The starting design is a 120-residue nanobody (VHH) modelled against dihydroorotate dehydrogenase from Rhodobacterales.

Target sequence: MLIFKILRRPDWDAFRAAGATAGFGIDLVDGFIHFSTAAQVAETAARHFATQSDLVLLALQADALGADLKWEPSRGNALFPHLYRPMTLSDVLWDKSLPLGLSGHIFPEGLW

Starting nanobody: EVQLVESGGGLVQPGGSLTLSCAASGSNLPIAYMAWYRQAPGKKRELVAGIFGNGNKSYMDSVKGRFTISRDNAKNSVYLQMNSLRAEDTAVYYCAAIQLDRGGYNVYYWGQGTLVTVSS

Computed backbone of the complex, before any changes:
Amino acid sequence: MLIFKILRRPDWDAFRAAGATAGFGIDLVDGFIHFSTAAQVAETAARHFATQSDLVLLALQADALGADLKWEPSRGNALFPHLYRPMTLSDVLWDKSLPLGLSGHIFPEGLW
Amino acid sequence: EVQLVESGGGLVQPGGSLTLSCAASGSNLPIAYMAWYRQAPGKKRELVAGIFGNGNKSYMDSVKGRFTISRDNAKNSVYLQMNSLRAEDTAVYYCAAIQLDRGGYNVYYWGQGTLVTVSS
């Protein structure tokens, strides 16, 4: 099962340079890395990245992340994937640009 | 600008212990995350241990139970207690501090590194 992280490009560049990250923005406040499922990621983009361009979408394989990935209630009492360890570059399956279109961000086909 | 000064590296035998220290200065803004990274020759840089502003800690799997990160807010310092050291722990250890800028972006500050050698 794929899970997703939306990054601003400067944060992606810093992550690549460091090799590992404890998260971005609110992740550093909460102490775990927030991810979204395919069903959740469009709303995440609309709520937190509205009107922003130059975004990157990361995909990770949830099954490969181990016991530090926990599914916890959040927005709308739905379960969201939270990673309670640093993310490494080896955890990232792929990265793709997430461009801003006329009706919001344009996601890659076949996220599911 | 945040400045980081590391100390405590050296040569130690397997099974031994070292304490790394990192002092941060030069900013009134909170540091959201402080961490120790390491890099051995020919290897990818690793995030070894980190501590968040709220006091939560994280460790890479291979050091859990052997290494302990701690923070002294009065001294703006972070420490890495390394016990039961192994040859694979040999690396240059870097202190890192992450602040969030006004736009919410991570800003990394790095120390110069301190060498830890675990060898008979």
């Amino acid at each position: 099962m794929l899970i997703f992280k939306i990054l601003r490009r400067p944060d992606w560049d810093a992550f690549r340079a460091a090799g590992a990250t404890a998260g971005f923005g609110i992740d550093l406040v909460d102490g775990f890395i927030h991810f979204s499922t395919a069903a959740q990621v469009a709303e995440t983009a609309a709520r937190h990245f509205a009107t922003q361009s130059d975004l990157v979408l990361l995909a990770l394989q949830a099954d490969a992340l181990g016991a530090d990935l926990k599914w916890e209630p959040s927005r709308g009492n739905a379960l969201f994937p939270h990673l309670y360890r640093p993310m490494t570059l080896s955890d990232v399956l792929w990265d793709k640009s997430l461009p801003l279109g006329l009706s919001g961000h344009i996601f890659p086909e076949g996220l599911w | 600008e945040v400045q980081l000064v590391e100390s405590g590296g050296g040569l130690v035998q397997p099974g031994g212990s070292l304490t790394l220290s990192c002092a941060a200065s030069g900013s009134n803004l909170p540091i959201a995350y402080m961490a120790w990274y390491r890099q051995a020759p020919g290897k990818k840089r690793e995030l070894v241990a980190g501590i968040f502003g709220n006091g939560n800690k994280s460790y890479m799997d291979s050091v859990k139970g052997r290494f302990t990160i701690s923070r002294d807010n009065a001294k703006n310092s972070v420490y890495l207690q390394m016990n039961s050291l192994r040859a694979e722990d040999t690396a240059v250890y870097y202190c890192a501090a992450i602040q969030l800028d006004r736009g919410g972006y991570n800003v990394y500050y790095w120390g110069q590194g301190t060498l830890v050698t675990v060898s008979s």

The nanobody meets the target with its three binding loops, the CDRs, and one face of its framework. Binder residues A32 and Y33 in CDR1, F52 in CDR2 and I98 in CDR3 gather around target L28. More of CDR3 runs past target R8, D11, A14 and the loop from G23 to G25, while framework residues Y37, L47 and W110 cover target A18, A20, T21 and P86. Below, residues belong to the binder unless marked as the target's. All structures and binding effects here are computed predictions, and experiments might show something different.

## Mutant 1: G104Y, Y105E, N106P

Three consecutive CDR3 residues change. G104 only grazes the target, Y105 rests on target R8 and P10, and N106 lies against target F24 while hydrogen bonding to target D11 and G23. Predicted affinity is far lower, and the nanobody has no reliable placement. Any of the three substitutions could be responsible.

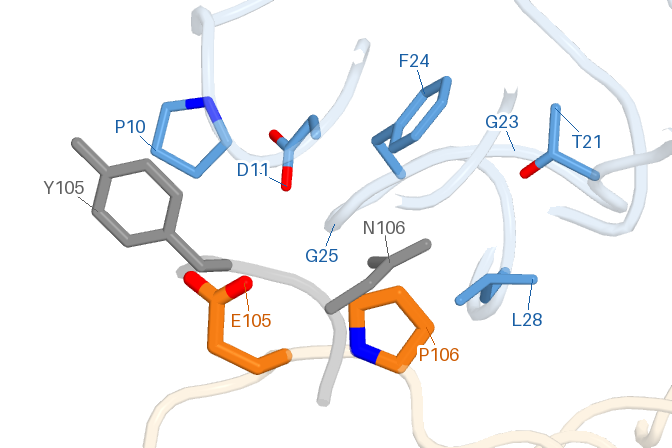
N106P and Y105E near target P10, D11 and F24, with old side chains gray, new ones orange and target residues blue. Each close-up shows one of several predicted models, with close polar atoms joined by dashes; the text counts only contacts that most of the models share.

## Mutant 2: N106F

Phenylalanine replaces N106, which bonds through its own backbone to target D11 and also reaches the backbone of target G23. This one substitution is predicted to weaken binding greatly. No convincing complex forms, probably because the ring is bulky and cannot supply the hydrogen bonds of asparagine's amide.

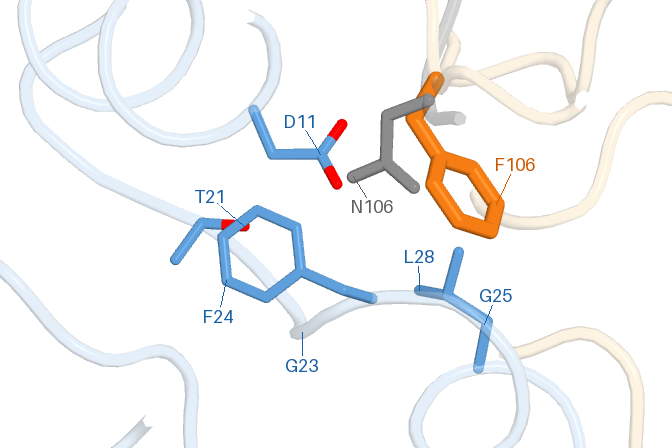
N106F beside target D11, G23 and F24.

## Mutant 3: N54D, N56L, L100W

In CDR2, N54 and N56 brush the target stretch from V29 to G31, while L100 in CDR3 sits on target G25. The mutant is a much poorer predicted binder, with an uncertain pose. An acid near target D30 or an oversized ring at position 100 might be unfavorable, but the effects cannot be separated.

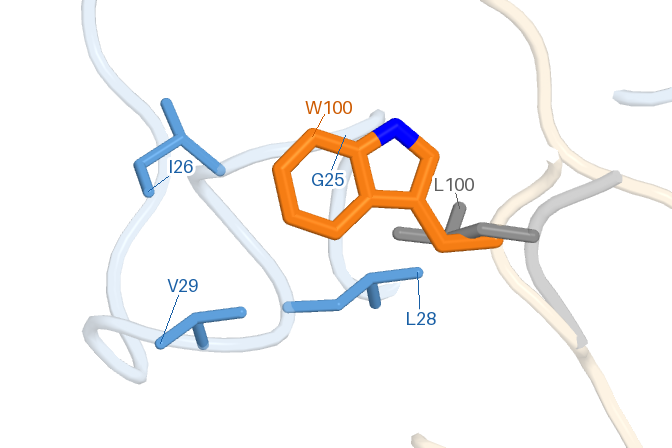
L100W with target G25, I26, L28 and V29.

## Mutant 4: Q99T

Threonine replaces a CDR3 glutamine that has no lasting contact with the target. Predicted affinity is lower. T99 makes no steady contact either, and N106 even gains a hydrogen bond to the backbone of target G25, so the contacts do not explain the decline.

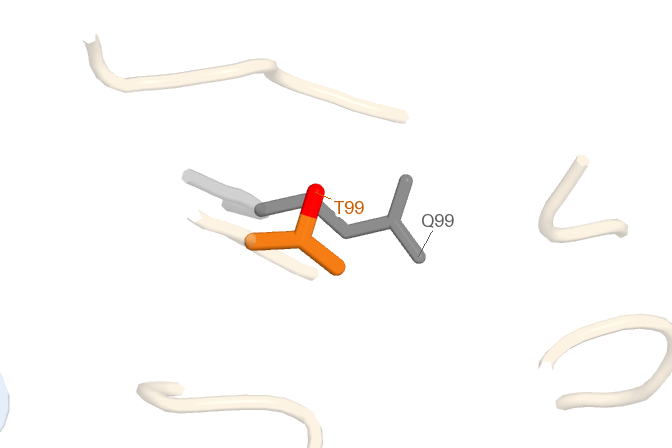
Q99T, with no target residue near enough to draw.

## Mutant 5: N106P

Proline alone now replaces the asparagine that engages target D11, G23 and F24. The substitution is predicted to be very harmful, leaving no dependable pose. Proline has neither a side-chain amide nor a backbone NH, and it restricts loop shape, so it probably cannot reproduce those interactions.

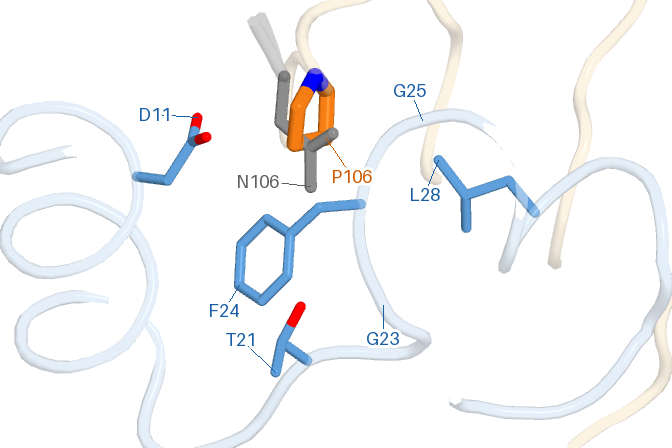
N106P facing target D11, G23, F24 and G25.

## Mutant 6: A32V, F52V, N106S

A32 touches target L28, F52 spans target A22, L28 and G31, and N106 bonds to the target loop at G23. Predicted affinity falls sharply, and the binding geometry is unresolved. Serine may be too short to stand in for asparagine, though either valine could also upset the fit around target L28.

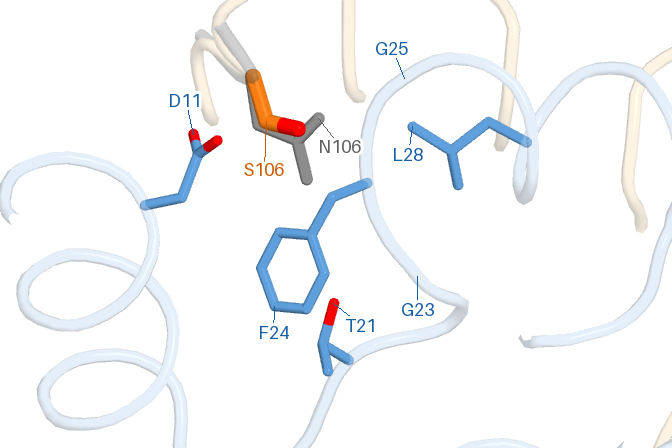
N106S near target D11, G23 and F24.

## Mutant 7: Y108V

Y108 in CDR3 lies on target A14 and A18 and hydrogen bonds to target T21. Valine here makes a far poorer predicted binder. V108 has no steady target contact, and the losses spread: Y37 leaves target A18, and G103 and N106 lose their backbone bonds to target R8 and D11. New bonds from N54 and N106 to the backbone of target D30 and G25 do not compensate. Valine seems too short to support this side of the interface.

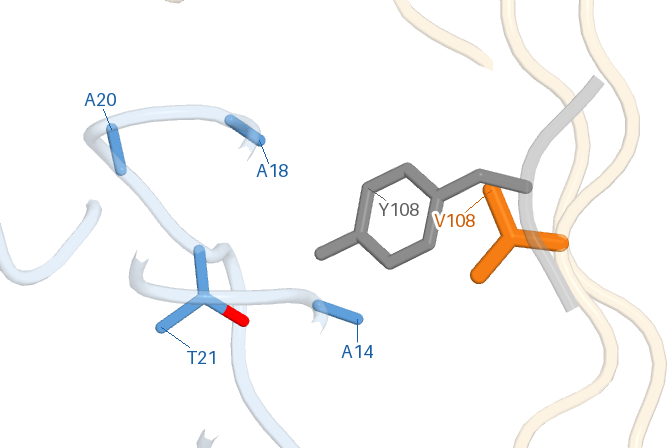
Y108V opposite target A14, A18 and T21.

## Mutant 8: Y105T, N106T, Y108H

These substitutions alter the residues that meet target R8 and P10 (Y105), D11, G23 and F24 (N106), and A14, A18 and T21 (Y108). Together they are predicted to weaken binding severely, and no clear pose emerges. Losing N106 is a plausible cause, so this says little about histidine at position 108.

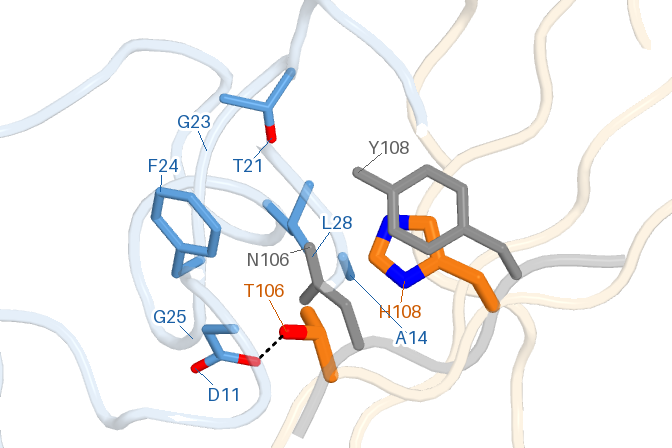
N106T and Y108H among target D11, A14, T21 and F24.

## Mutant 9: L100Y, Y105D, Y108I

L100 covers target G25, Y105 covers target R8 and P10, and Y108 reaches target A14, A18 and T21. The combination has much lower predicted affinity and no trustworthy placement. Isoleucine may share valine's shortcomings at position 108, although the other substitutions could contribute.

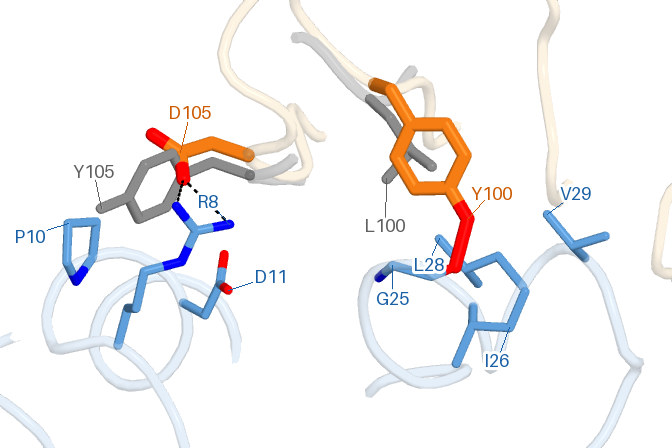
L100Y and Y105D with target R8, P10 and G25.

## Mutant 10: Y108F

Phenylalanine keeps the ring that rests on target A14 and A18 but removes the hydroxyl available to target T21. Even this small change is predicted to be highly harmful. The complex becomes uncertain, which suggests that the position needs a polar group as well as a ring.

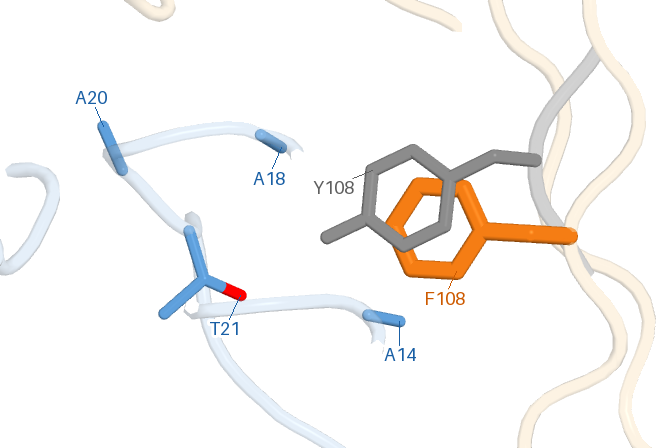
Y108F beside target A14, A18 and T21.

## Mutant 11: Y33I, L100S, Y105K

Y33 contacts target A22 and L28, L100 meets target G25, and Y105 leans on target R8 and P10. Binding is predicted to be far weaker, with no settled pose. Smaller side chains at positions 33 and 100 may leave gaps, but neither is tested alone. The starting nanobody remains the best design so far.

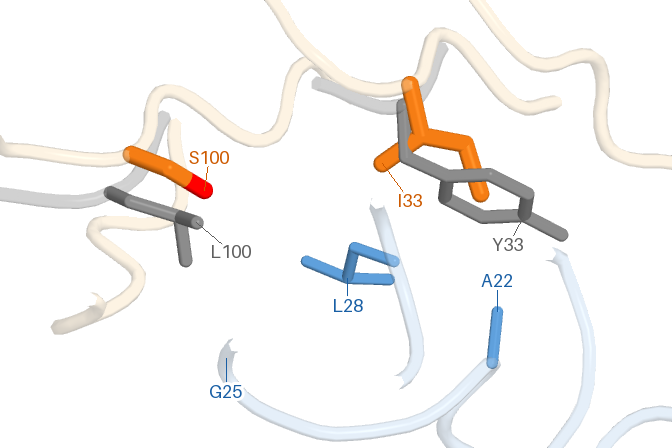
Y33I and L100S laid onto the earlier design's pose, near target A22, G25 and L28.

## Mutant 12: N56K

Lysine replaces a CDR2 asparagine that only skims target D30 and G31. Predicted affinity is higher, and N56K is carried forward in the best design so far. K56 hydrogen bonds to the backbone of target D30, and N106 adds a bond to that of target G25. L47 leaves target T21, while target D68 loses both its salt bridge with K64 and its unfavorable closeness to D61. Lysine's length probably lets its amine reach a backbone carbonyl that asparagine could not.

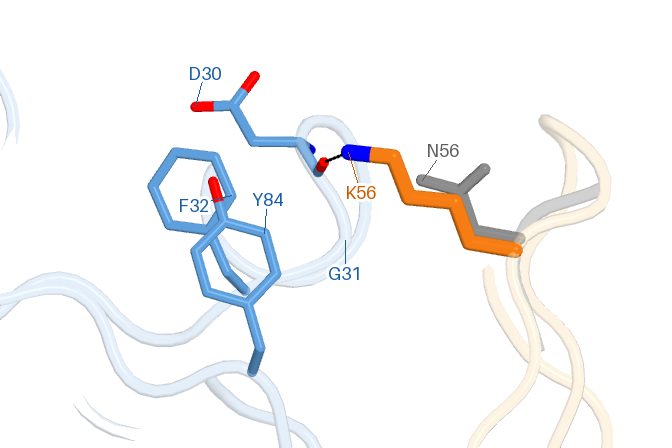
N56K with target D30, G31, F32 and Y84.

## Mutant 13: Y33F, I98V, N106P

In the K56 design, Y33 touches target A22 and L28, I98 also touches target L28, and N106 bonds to target D11, G23 and G25. Replacing all three lowers predicted affinity greatly and leaves the pose in doubt. N106P was damaging alone, so it may mask whatever the other two do.

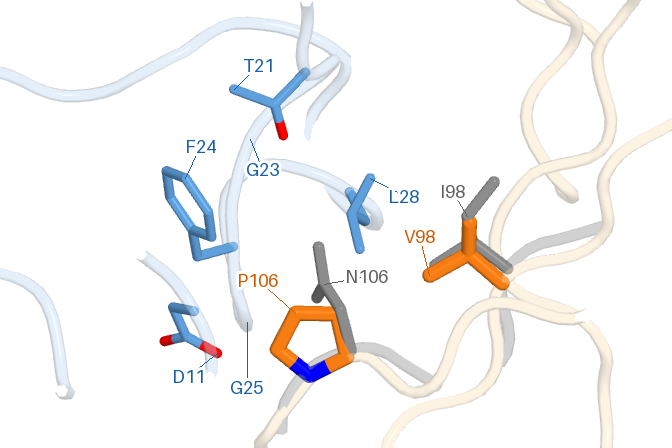
N106P and I98V near target G23, F24, G25 and L28.

## Mutant 14: Y33R, I98L, G103T

Y33 and I98 flank target L28, and the backbone of G103 bonds to target R8. This mutant is a much poorer predicted binder and cannot be placed reliably. Arginine may be ill suited to the nonpolar patch at target A22 and L28, or CDR3 may need glycine's flexibility, but no cause is isolated.

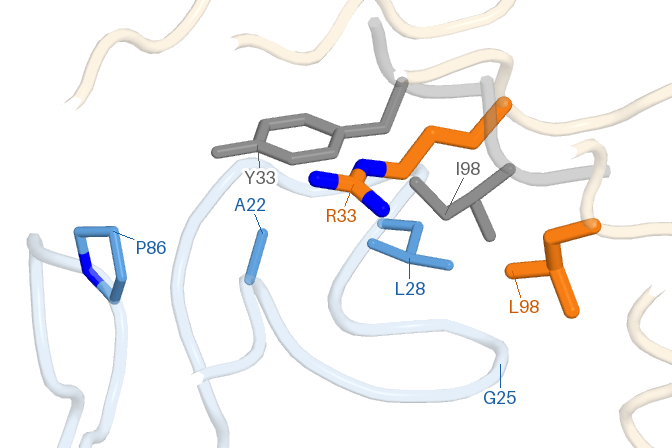
Y33R and I98L around target A22 and L28.

## Mutant 15: Y33W, I98V, Y108H

In the best design so far, Y33 lies on target A22 and L28, I98 on target L28, and Y108 steadily contacts only target A14. The substitutions are predicted to strengthen binding, and all three are kept alongside K56. W33 rests on target A22, V98 on target L28 and H108 on target A14. The K56 bond moves from the backbone of target D30 to that of G31, and N106 loses its bond to target D11.

Tryptophan offers a broader surface, valine stays nonpolar, and histidine, like tyrosine, is a polar ring. These may fit better together, but no single substitution can take the credit. I98V and Y108H both appeared in poorer mutants that also lost N106, showing how one substitution can obscure its companions.

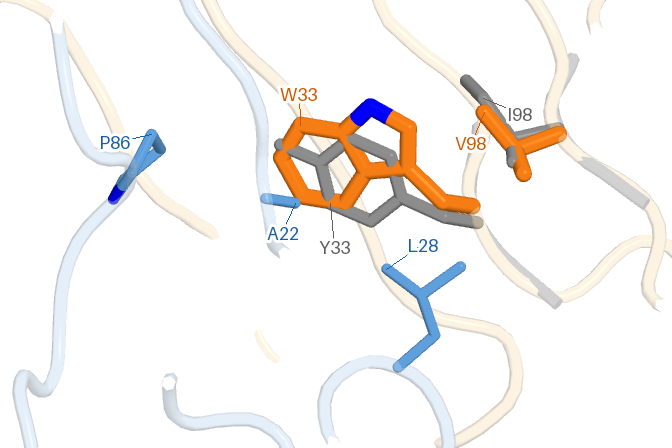
Y33W and I98V with target A22, L28 and P86.

## Mutant 16: K56R, G104L, N106P

K56 now bonds to the backbone of target G31, G104 lightly touches target G25, and N106 holds the target loop from G23 to G25. Predicted affinity is far below that of mutant 15, and no credible pose results. Proline at position 106 is again the likeliest cause, leaving the other two unjudged.

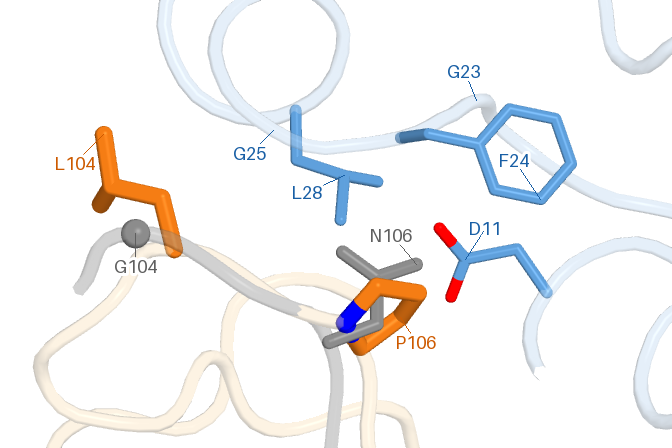
N106P and G104L beside target G23, F24 and G25.

## Mutant 17: Y105R

Arginine replaces the tyrosine lying against target R8. The substitution is predicted to be harmless but brings no clear gain, so it is not kept. R105 still rests on target R8, now with two positive charges close together. Contact along the long side chain may offset the repulsion.

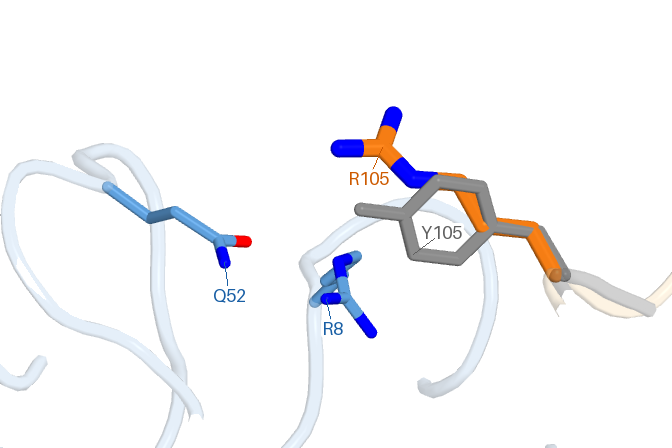
Y105R near target R8 and Q52.

## Mutant 18: W33H

Histidine replaces the tryptophan covering target A22. Predicted affinity is much lower than for mutant 15, and the nanobody loses its well-defined placement. A smaller, more polar ring probably covers this nonpolar patch poorly.

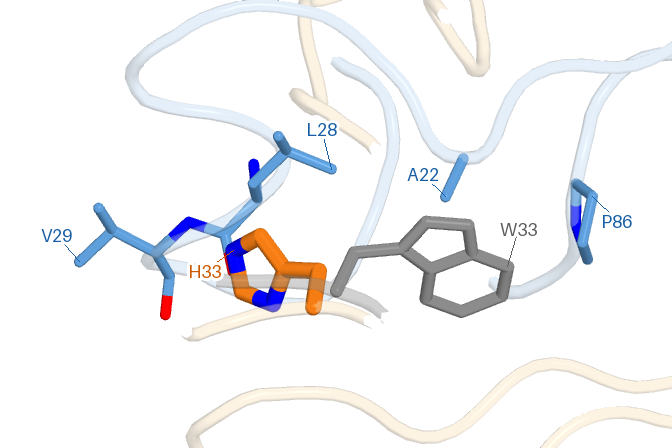
W33H laid onto the earlier design's pose, with target A22, L28, V29 and P86.

## The final design and what the target favors

The best design overall is mutant 15, carrying Y33W, N56K, I98V and Y108H. It is a far better predicted binder than the starting nanobody, and its interface is modelled with confidence.

Final sequence: EVQLVESGGGLVQPGGSLTLSCAASGSNLPIAWMAWYRQAPGKKRELVAGIFGNGKKSYMDSVKGRFTISRDNAKNSVYLQMNSLRAEDTAVYYCAAVQLDRGGYNVHYWGQGTLVTVSS

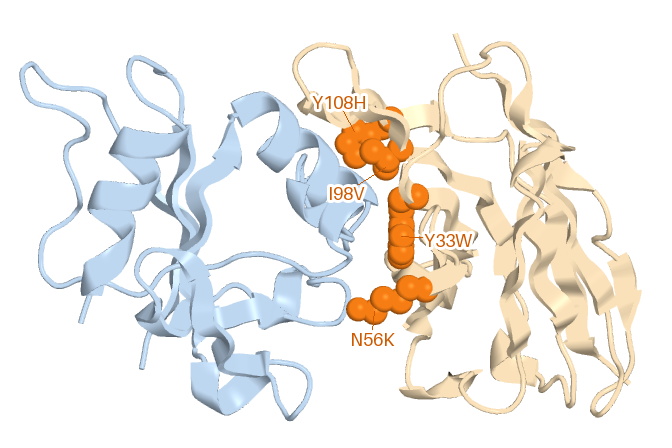
The whole final complex, with the target pale blue, the binder pale orange and side chains that differ from the start as orange spheres.

The predictions favor nonpolar cover for target A22 and L28, supplied by a large aromatic at position 33, the ring of F52, and compact A32 and V98. They also favor hydrogen bonds to the target's exposed backbone, with lysine at position 56 reaching target G31 and asparagine at 106 reaching target G23 and G25. Position 108, against target A14, appears to need a polar ring: tyrosine, or histidine in the final combination. Position 105 accepts either tyrosine or arginine against target R8. Framework residues Y37, L47 and W110 complete the interface over target A18, A20 and P86, though they are never varied.

Above all, the predictions argue against replacing N106, since every mutant that does so fares far worse. They also disfavor valine or phenylalanine at position 108, histidine at 33, and threonine at 99, even though that last position makes no steady contact with the target.